# Mutations in a minibinder against an alphaproteobacterial nucleotidyltransferase domain-containing protein

The target was a nucleotidyltransferase domain-containing protein from Alphaproteobacteria.

Target sequence: MRRDEAIARLRAAEPEIRARGVGGLYLFGSVARDAGEAHSDIDVFVDPDPTRRFGFGEFMAVYELLQERLGAKVDYTTREGLHRRLRPEIKNMAVRVL

Starting minibinder: SNSEEEEEERRLRARMEDLSERLDEKLEKEGPSRETQYRIFNKLLKAWRESIKKAIEVLQAILDADDDDQ

In silico complex, binder last:
Amino acid sequence: MRRDEAIARLRAAEPEIRARGVGGLYLFGSVARDAGEAHSDIDVFVDPDPTRRFGFGEFMAVYELLQERLGAKVDYTTREGLHRRLRPEIKNMAVRVL
Amino acid sequence: SNSEEEEEERRLRARMEDLSERLDEKLEKEGPSRETQYRIFNKLLKAWRESIKKAIEVLQAILDADDDDQ
Repeated sequence: MRRDEAIARLRAAEPEIRARGVGGLYLFGSVARDAGEAHSDIDVFVDPDPTRRFGFGEFMAVYELLQERLGAKVDYTTREGLHRRLRPEIKNMAVRVL
Repeated sequence: SNSEEEEEERRLRARMEDLSERLDEKLEKEGPSRETQYRIFNKLLKAWRESIKKAIEVLQAILDADDDDQ
């Protein structure tokens, strides 16, 4: 999936994503570099909104919503779930979408 | 294909939903760090990507371990 298409779909779903306690959403990996192929997984990490509840139910609901709206497999995590050795590189290349 | 497979999928999703609510109650009561909480969520997601049955197994083990501490 092209980066601009992924961004457009995510932004169209912004109210639903934020309603589930997401404060920020970022693309990284091949799609964020616009190097993804049609069947590439879409790499996403989220930051919870500190003013809202973000439990496991919300965490999983966002995962399902992202896959539904992108129509693709999503490699989904939180910022804290990013691999420790890769966190600085991912933060430098990540594209903030929400 | 048939109603048995659809019924099993509904049962597994209902089980996962129940366990998820119990996890959220446990985490609210215990108040772990955000990093610890999200590590648990990511572990469960990894299991879920293999299968919903695996996610149920892992989540049930997490809930049972806390009960066994006492």

All structures and binding effects described here are computational predictions, not measurements.

## L23I and E35L

Binder Leu23, in helix 1, lay against target Phe56, and Glu35, in helix 2, formed a salt bridge with target Arg87. Per the model, binding after L23I and E35L fell sharply. No reliable binding mode emerged, leaving the cause unclear, and the starting design remained the parent sequence.

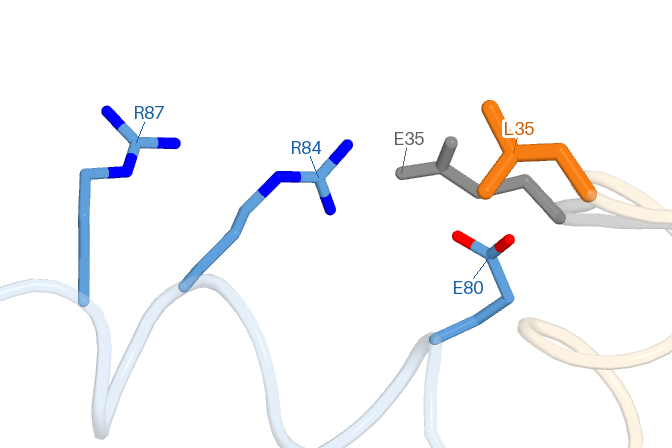
E35L with target Glu80, Arg84 and Arg87; old side chains are gray, new ones orange and target residues blue. Each close-up shows one of several predicted models, with close polar atoms joined by dashes; some don't hold up in repeat predictions, and the text doesn't count them.

## L23D and L45R

Binder Leu23 touched target Phe56, while Leu45, in helix 2, nestled among target Phe59, Met60, Tyr63 and Tyr76. All told, the L23D/L45R mutant was predicted to bind far more weakly. It could not be placed with confidence and was discarded. Burying charges against these hydrophobic residues was probably costly.

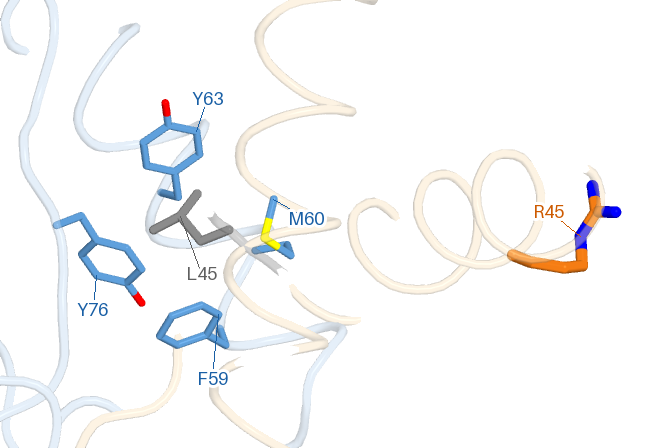
L45R, superposed on the parent's pose, with target Phe59, Met60, Tyr63 and Tyr76.

## N42D and I52P

Binder Asn42, in helix 2, hydrogen-bonded to Thr77 on a target strand; Ile52, in helix 3, had no persistent contact. Predicted binding after N42D and I52P improved, and this mutant became the parent sequence.

Asp42 kept the hydrogen bond, and Pro52 made no lasting contact. Binder Trp48 lost target Tyr63, Arg49 lost its salt bridge to target Asp41, and Glu35 came near the like-charged target Glu80. These changes did not explain the gain, although a carboxylate may accept the hydrogen bond more strongly.

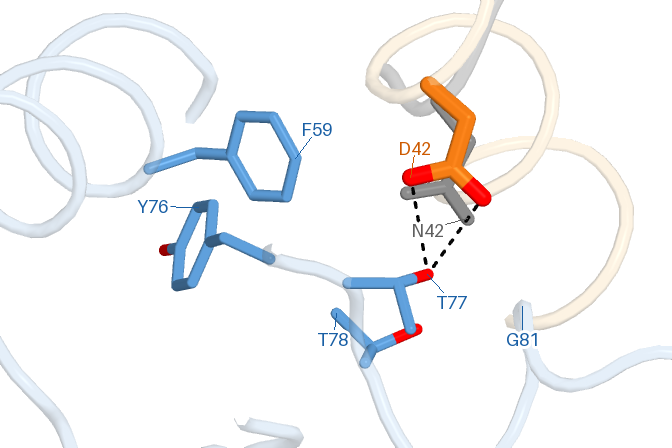
N42D with target Phe59, Tyr76, Thr77, Thr78 and Gly81.

## R34Q and R49L

In binder helix 2, Arg34 grazed target Pro50 and Arg49 rested on target Tyr63. Under R34Q and R49L, computed affinity declined, so the parent sequence stood. Gln34 had no stable contact, while Leu49 still met Tyr63. Removing positive charge may have lessened attraction to nearby target carboxylates, but neither mutation was isolated.

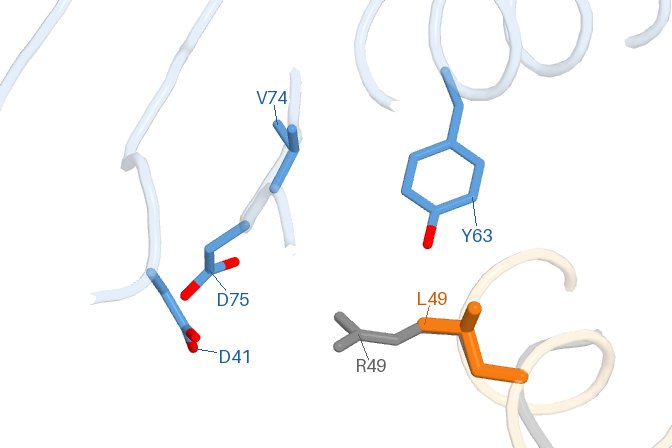
R49L with target Asp41, Tyr63, Val74 and Asp75.

## Y38F and L44Y

In binder helix 2, Tyr38 contacted target Pro48, Phe54, Thr78 and Glu80, and Leu44 adjoined target Phe56. The predicted effect of Y38F and L44Y on affinity was strongly detrimental, and both were dropped.

Phe38 kept the same partners, while Tyr44 added target Met60. Binder Arg49 regained target Asp41, and Leu59 replaced Met16 among the binder residues against Phe56. The bulky Tyr44 may have disturbed the fit around that ring.

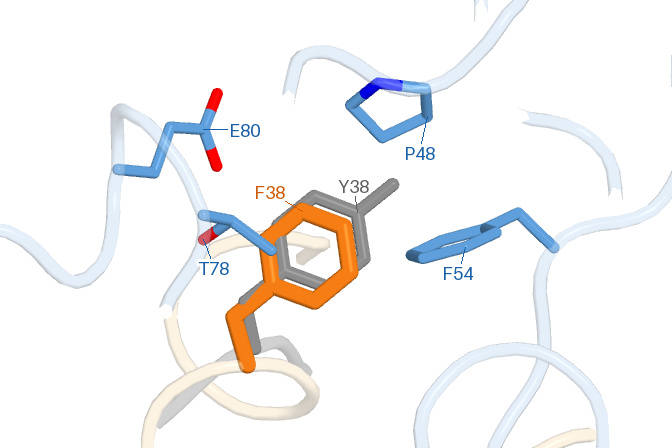
Y38F with target Pro48, Phe54, Thr78 and Glu80.

## R49S and L59M

Binder Arg49 lay on target Tyr63, and Leu59, in helix 3, skimmed target Phe56. Per the model, R49S and L59M lowered binding, and neither was kept. The short Ser49 scarcely reached Tyr63, whereas Met59 settled against Phe56. That added contact evidently did not ensure a better fit.

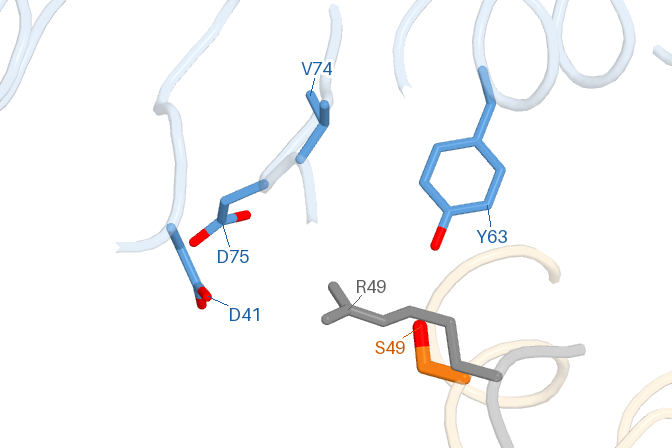
R49S with target Asp41, Tyr63, Val74 and Asp75.

## S20F and R49Y

Binder Ser20, in helix 1, abutted target Phe56, and Arg49 touched target Tyr63. Overall, the S20F/R49Y mutant was expected to bind much more weakly and was set aside.

Phe20 contacted target Phe56 and Met60, while binder Met16 lost Phe56. Tyr49 kept Tyr63 and hydrogen-bonded to the backbone of target Val74 and Tyr76. Crowding by Phe20 may have outweighed these additions.

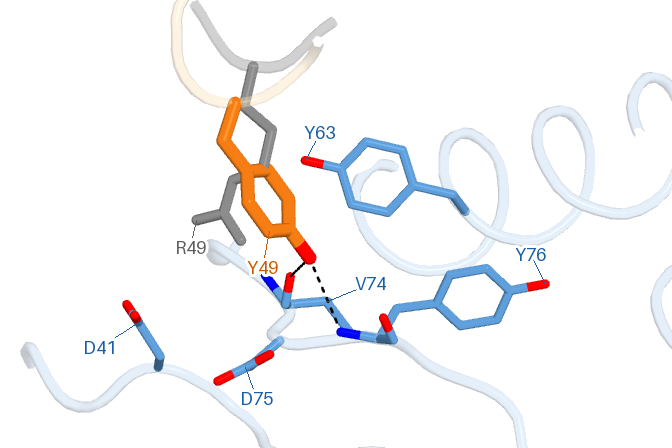
R49Y with target Asp41, Tyr63, Val74, Asp75 and Tyr76.

## L23I and L45I

Binder Leu23 met target Phe56, and Leu45 met target Phe59, Met60, Tyr63 and Tyr76. Modelled binding after L23I and L45I deteriorated, leaving the parent sequence unchanged.

Ile23 retained Phe56, but Ile45 lost Tyr76. Binder Asp24 and Arg34 gained hydrogen bonds to the backbone of target Gly57 and Pro50, respectively, and Arg39 paired with target Glu80. Isoleucine branches nearer the backbone than leucine and may have fitted these sites less well.

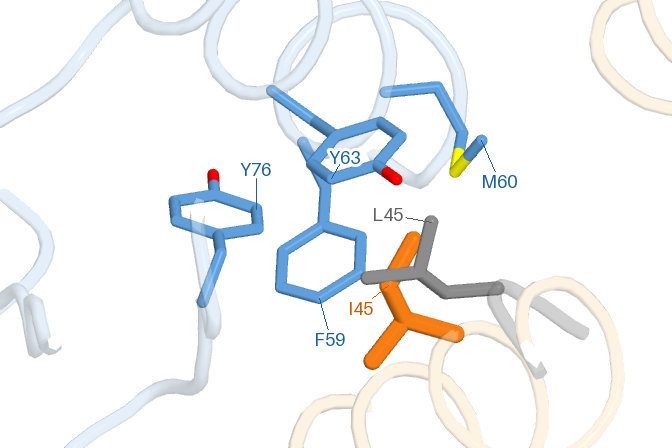
L45I with target Phe59, Met60, Tyr63 and Tyr76.

## M16R and S20G

Met16 and Ser20, a turn apart in binder helix 1, both bordered target Phe56. Under M16R and S20G, predicted affinity rose, and both entered the parent sequence.

Arg16 lay along target Phe56 and Met60 and formed a salt bridge with Glu64 on the same helix. Gly20 only brushed Phe56, and binder Arg49 recovered its salt bridge to target Asp41. Arginine's aliphatic stem and charged tip plausibly suited this hydrophobic patch with an acidic rim, while glycine may have made room.

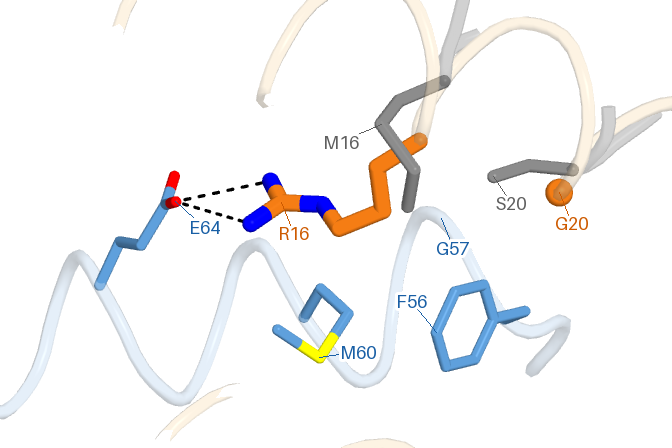
M16R and S20G with target Phe56, Gly57, Met60 and Glu64.

## P32V and E35A

Binder Pro32, in a loop, had no sustained contact, and Glu35 now lay against target Glu80. The computed effect of P32V and E35A on affinity was beneficial, making this the new parent sequence.

Val32 stayed off the interface, and Ala35 still touched Glu80. Relief of repulsion between the glutamates was a plausible cause, though the loop mutation may have contributed. E35L had also removed this charge, but in another parent and alongside L23I.

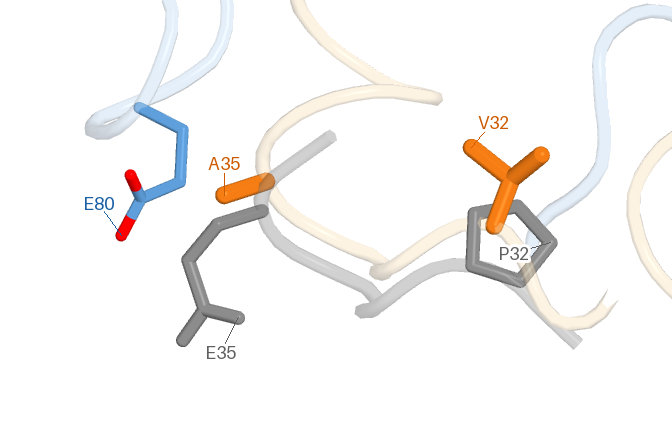
E35A and P32V with target Glu80.

## E5A and R49K

Binder Glu5, in helix 1, lacked a regular partner; Arg49 formed salt bridges with target Asp41 and Asp75 and leaned on Tyr63. Per the model, E5A and R49K moved binding neither up nor down, and the parent sequence was retained. Ala5 remained free, and Lys49 kept only Tyr63, suggesting that the salt bridges contributed little.

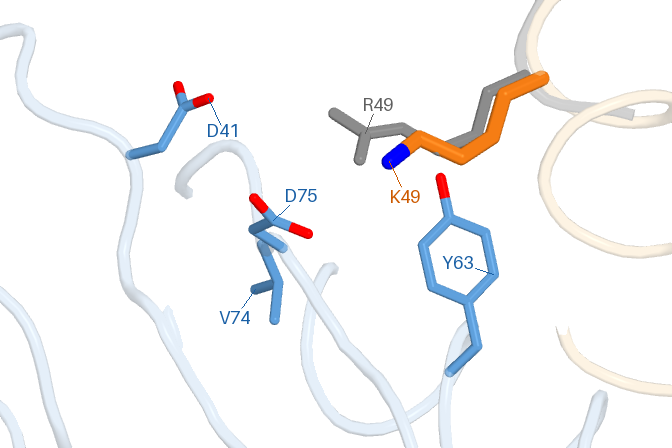
R49K with target Asp41, Tyr63, Val74 and Asp75.

## K54A and E57D

Lys54 and Glu57, in binder helix 3, did not consistently touch the target. All told, the K54A/E57D mutant was predicted to bind about as well as the parent sequence and was not adopted. Neither replacement engaged the target, which probably explained the tolerance.

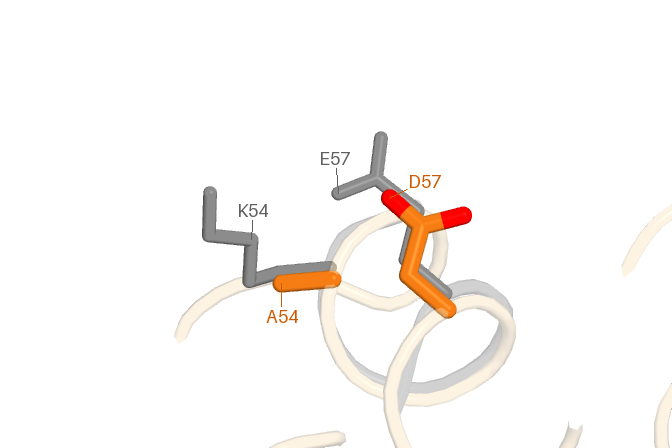
K54A and E57D, with no target residue near enough to draw.

## R34L and L44M

Binder Arg34 brushed target Pro50, and Leu44 flanked target Phe56. Predicted binding after R34L and L44M remained comparable, so the parent sequence stayed. Leu34 made no regular contact, and Met44 preserved the one with Phe56. Flexible methionine apparently fitted where tyrosine may have been too bulky, and Arg34 seemed dispensable here.

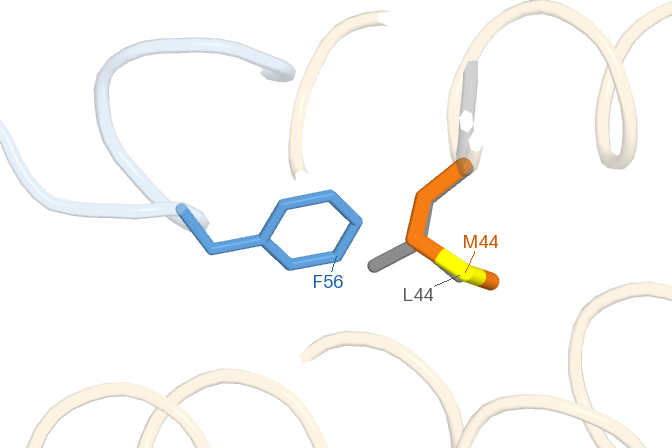
L44M with target Phe56.

## L45Y and R49S

Binder Leu45 sat among target Phe59, Met60, Tyr63 and Tyr76, while Arg49 engaged target Asp41, Asp75 and Tyr63. Under L45Y and R49S, expected affinity fell, and the mutant was discarded.

Tyr45 lost Met60 but hydrogen-bonded to the backbone of target Val74 and Tyr76. Ser49 lost the salt bridges and hardly touched Tyr63. The new hydrogen bonds perhaps failed to compensate for poorer hydrophobic packing.

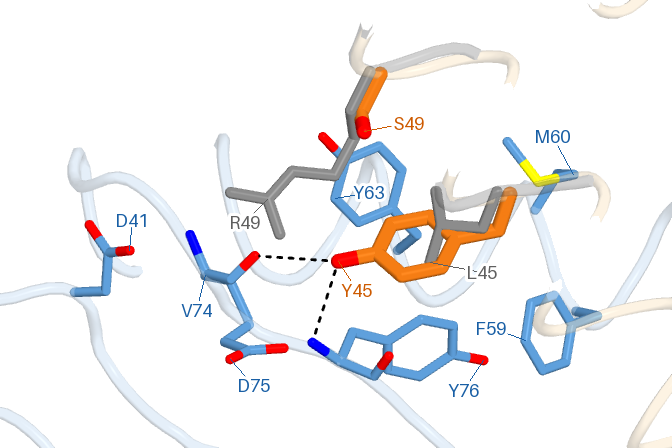
L45Y and R49S with target Asp41, Phe59, Met60, Tyr63, Val74, Asp75 and Tyr76.

## Y38F and L59I

Binder Tyr38 lay against target Pro48, Phe54, Thr78 and Glu80, and Leu59 grazed target Phe56. No appreciable effect on affinity was expected from Y38F and L59I, and neither was carried forward.

Phe38 kept its partners, and Ile59 made fuller contact with Phe56. The tyrosine hydroxyl thus seemed unnecessary, pointing to L44Y as the likelier cause of the earlier Y38F/L44Y loss.

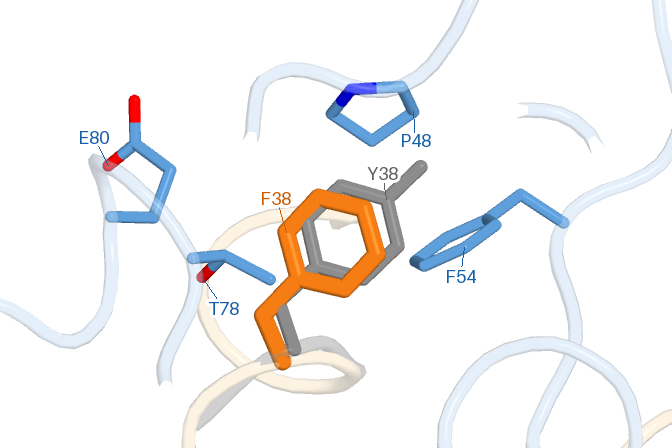
Y38F with target Pro48, Phe54, Thr78 and Glu80.

## F41M and R49V

Binder Phe41, in helix 2, covered target Gly55, Phe56 and Phe59, while Arg49 contacted target Asp41, Asp75 and Tyr63. Per the model, binding after F41M and R49V held roughly level, and the parent sequence stood.

Met41 kept the old contacts and added target Phe54, and binder Asp42 reached target Thr78 and Gly81. Val49 lost the salt bridges and only skimmed Tyr63. Either Arg49 mattered little or the added packing offset its loss.

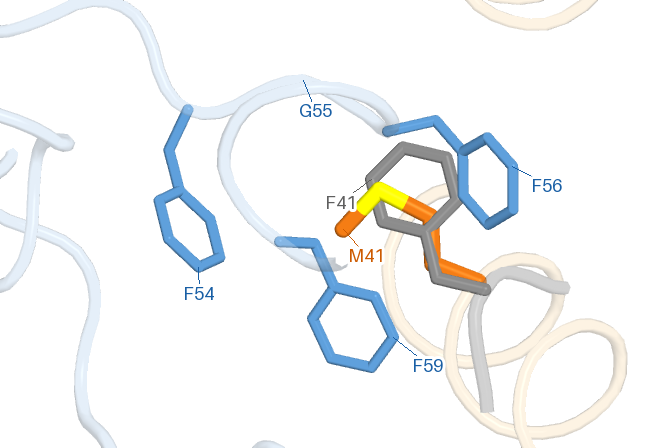
F41M with target Phe54, Gly55, Phe56 and Phe59.

## R16K and L23F

Binder Arg16 lay on target Phe56 and Met60 and paired with Glu64; Leu23 also touched Phe56. Overall, the R16K/L23F mutant was computed to bind far more weakly and was dropped.

Lys16 kept the salt bridge but lost both hydrophobic contacts, and Phe23 still met Phe56. Lost packing at position 16, crowding at 23, or both could have been responsible.

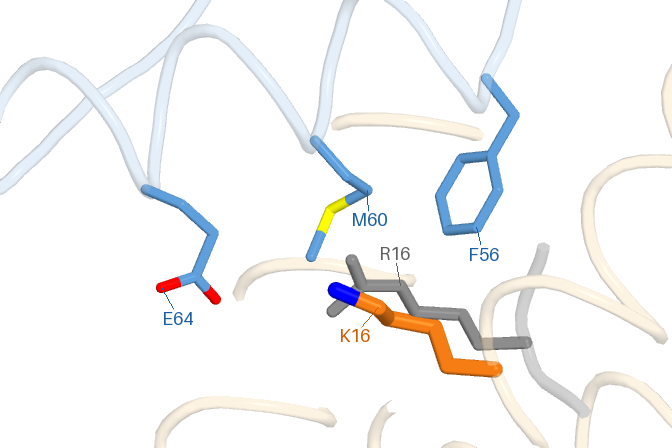
R16K with target Phe56, Met60 and Glu64.

## Y38F and F41I

Binder Tyr38 contacted target Pro48, Phe54, Thr78 and Glu80, and Phe41 contacted target Gly55, Phe56 and Phe59. Predicted binding after Y38F and F41I worsened, and the parent sequence was kept.

Both replacements retained their partners, and binder Leu59 closed onto Phe56, so the contacts did not explain the decline. Since Y38F had been tolerated alongside L59I, the shorter, branched Ile41 was the likelier cause.

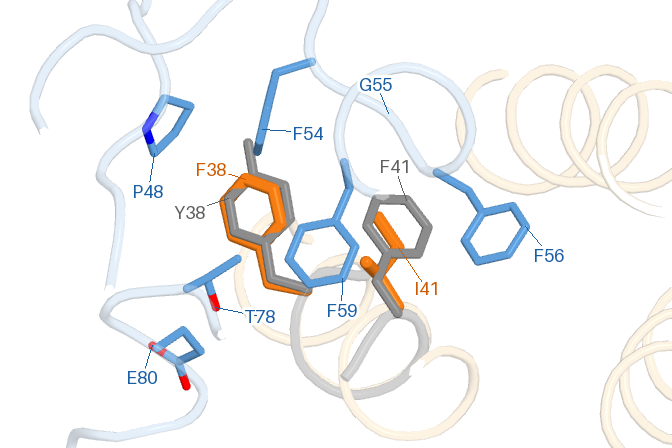
Y38F and F41I with target Pro48, Phe54, Gly55, Phe56, Phe59, Thr78 and Glu80.

## Final design and target preferences

The best design carried N42D, I52P, M16R, S20G, P32V and E35A. It was predicted to bind far better than the starting design, with a confidently modelled interface.

Final sequence: SNSEEEEEERRLRARREDLGERLDEKLEKEGVSRATQYRIFDKLLKAWRESPKKAIEVLQAILDADDDDQ

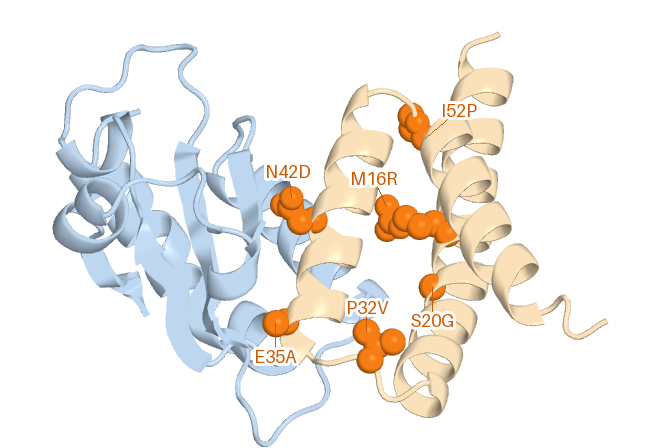
The final complex, with the target pale blue, the binder pale orange and side chains that differ from the start as orange spheres.

The predictions favored close hydrophobic packing on target Phe56, Phe59, Met60 and Tyr63. Binder Leu23, Phe41, Leu44, Leu45 and Trp48 supplied it, and methionine was tolerated at 41 and 44. Binder position 38 accepted tyrosine or phenylalanine against target Pro48 and Phe54.

Around this core, the favored binder had Arg13 and Arg16 paired with target Glu64, Asp24 with Arg53 and the Phe56 backbone, Arg39 with Glu80, and Asp42 with Thr77. It also had glycine at 20 and a small, neutral residue at 35. Binder Arg49 reached target Asp41 and Asp75 but appeared replaceable in some combinations.

Because mutations came in pairs, individual effects remained inferences. With that limit, the predictions argued against replacing binder Leu23 or Leu45, aromatic bulk at 20 or 44, isoleucine at 41, and negative charge beside target Glu80.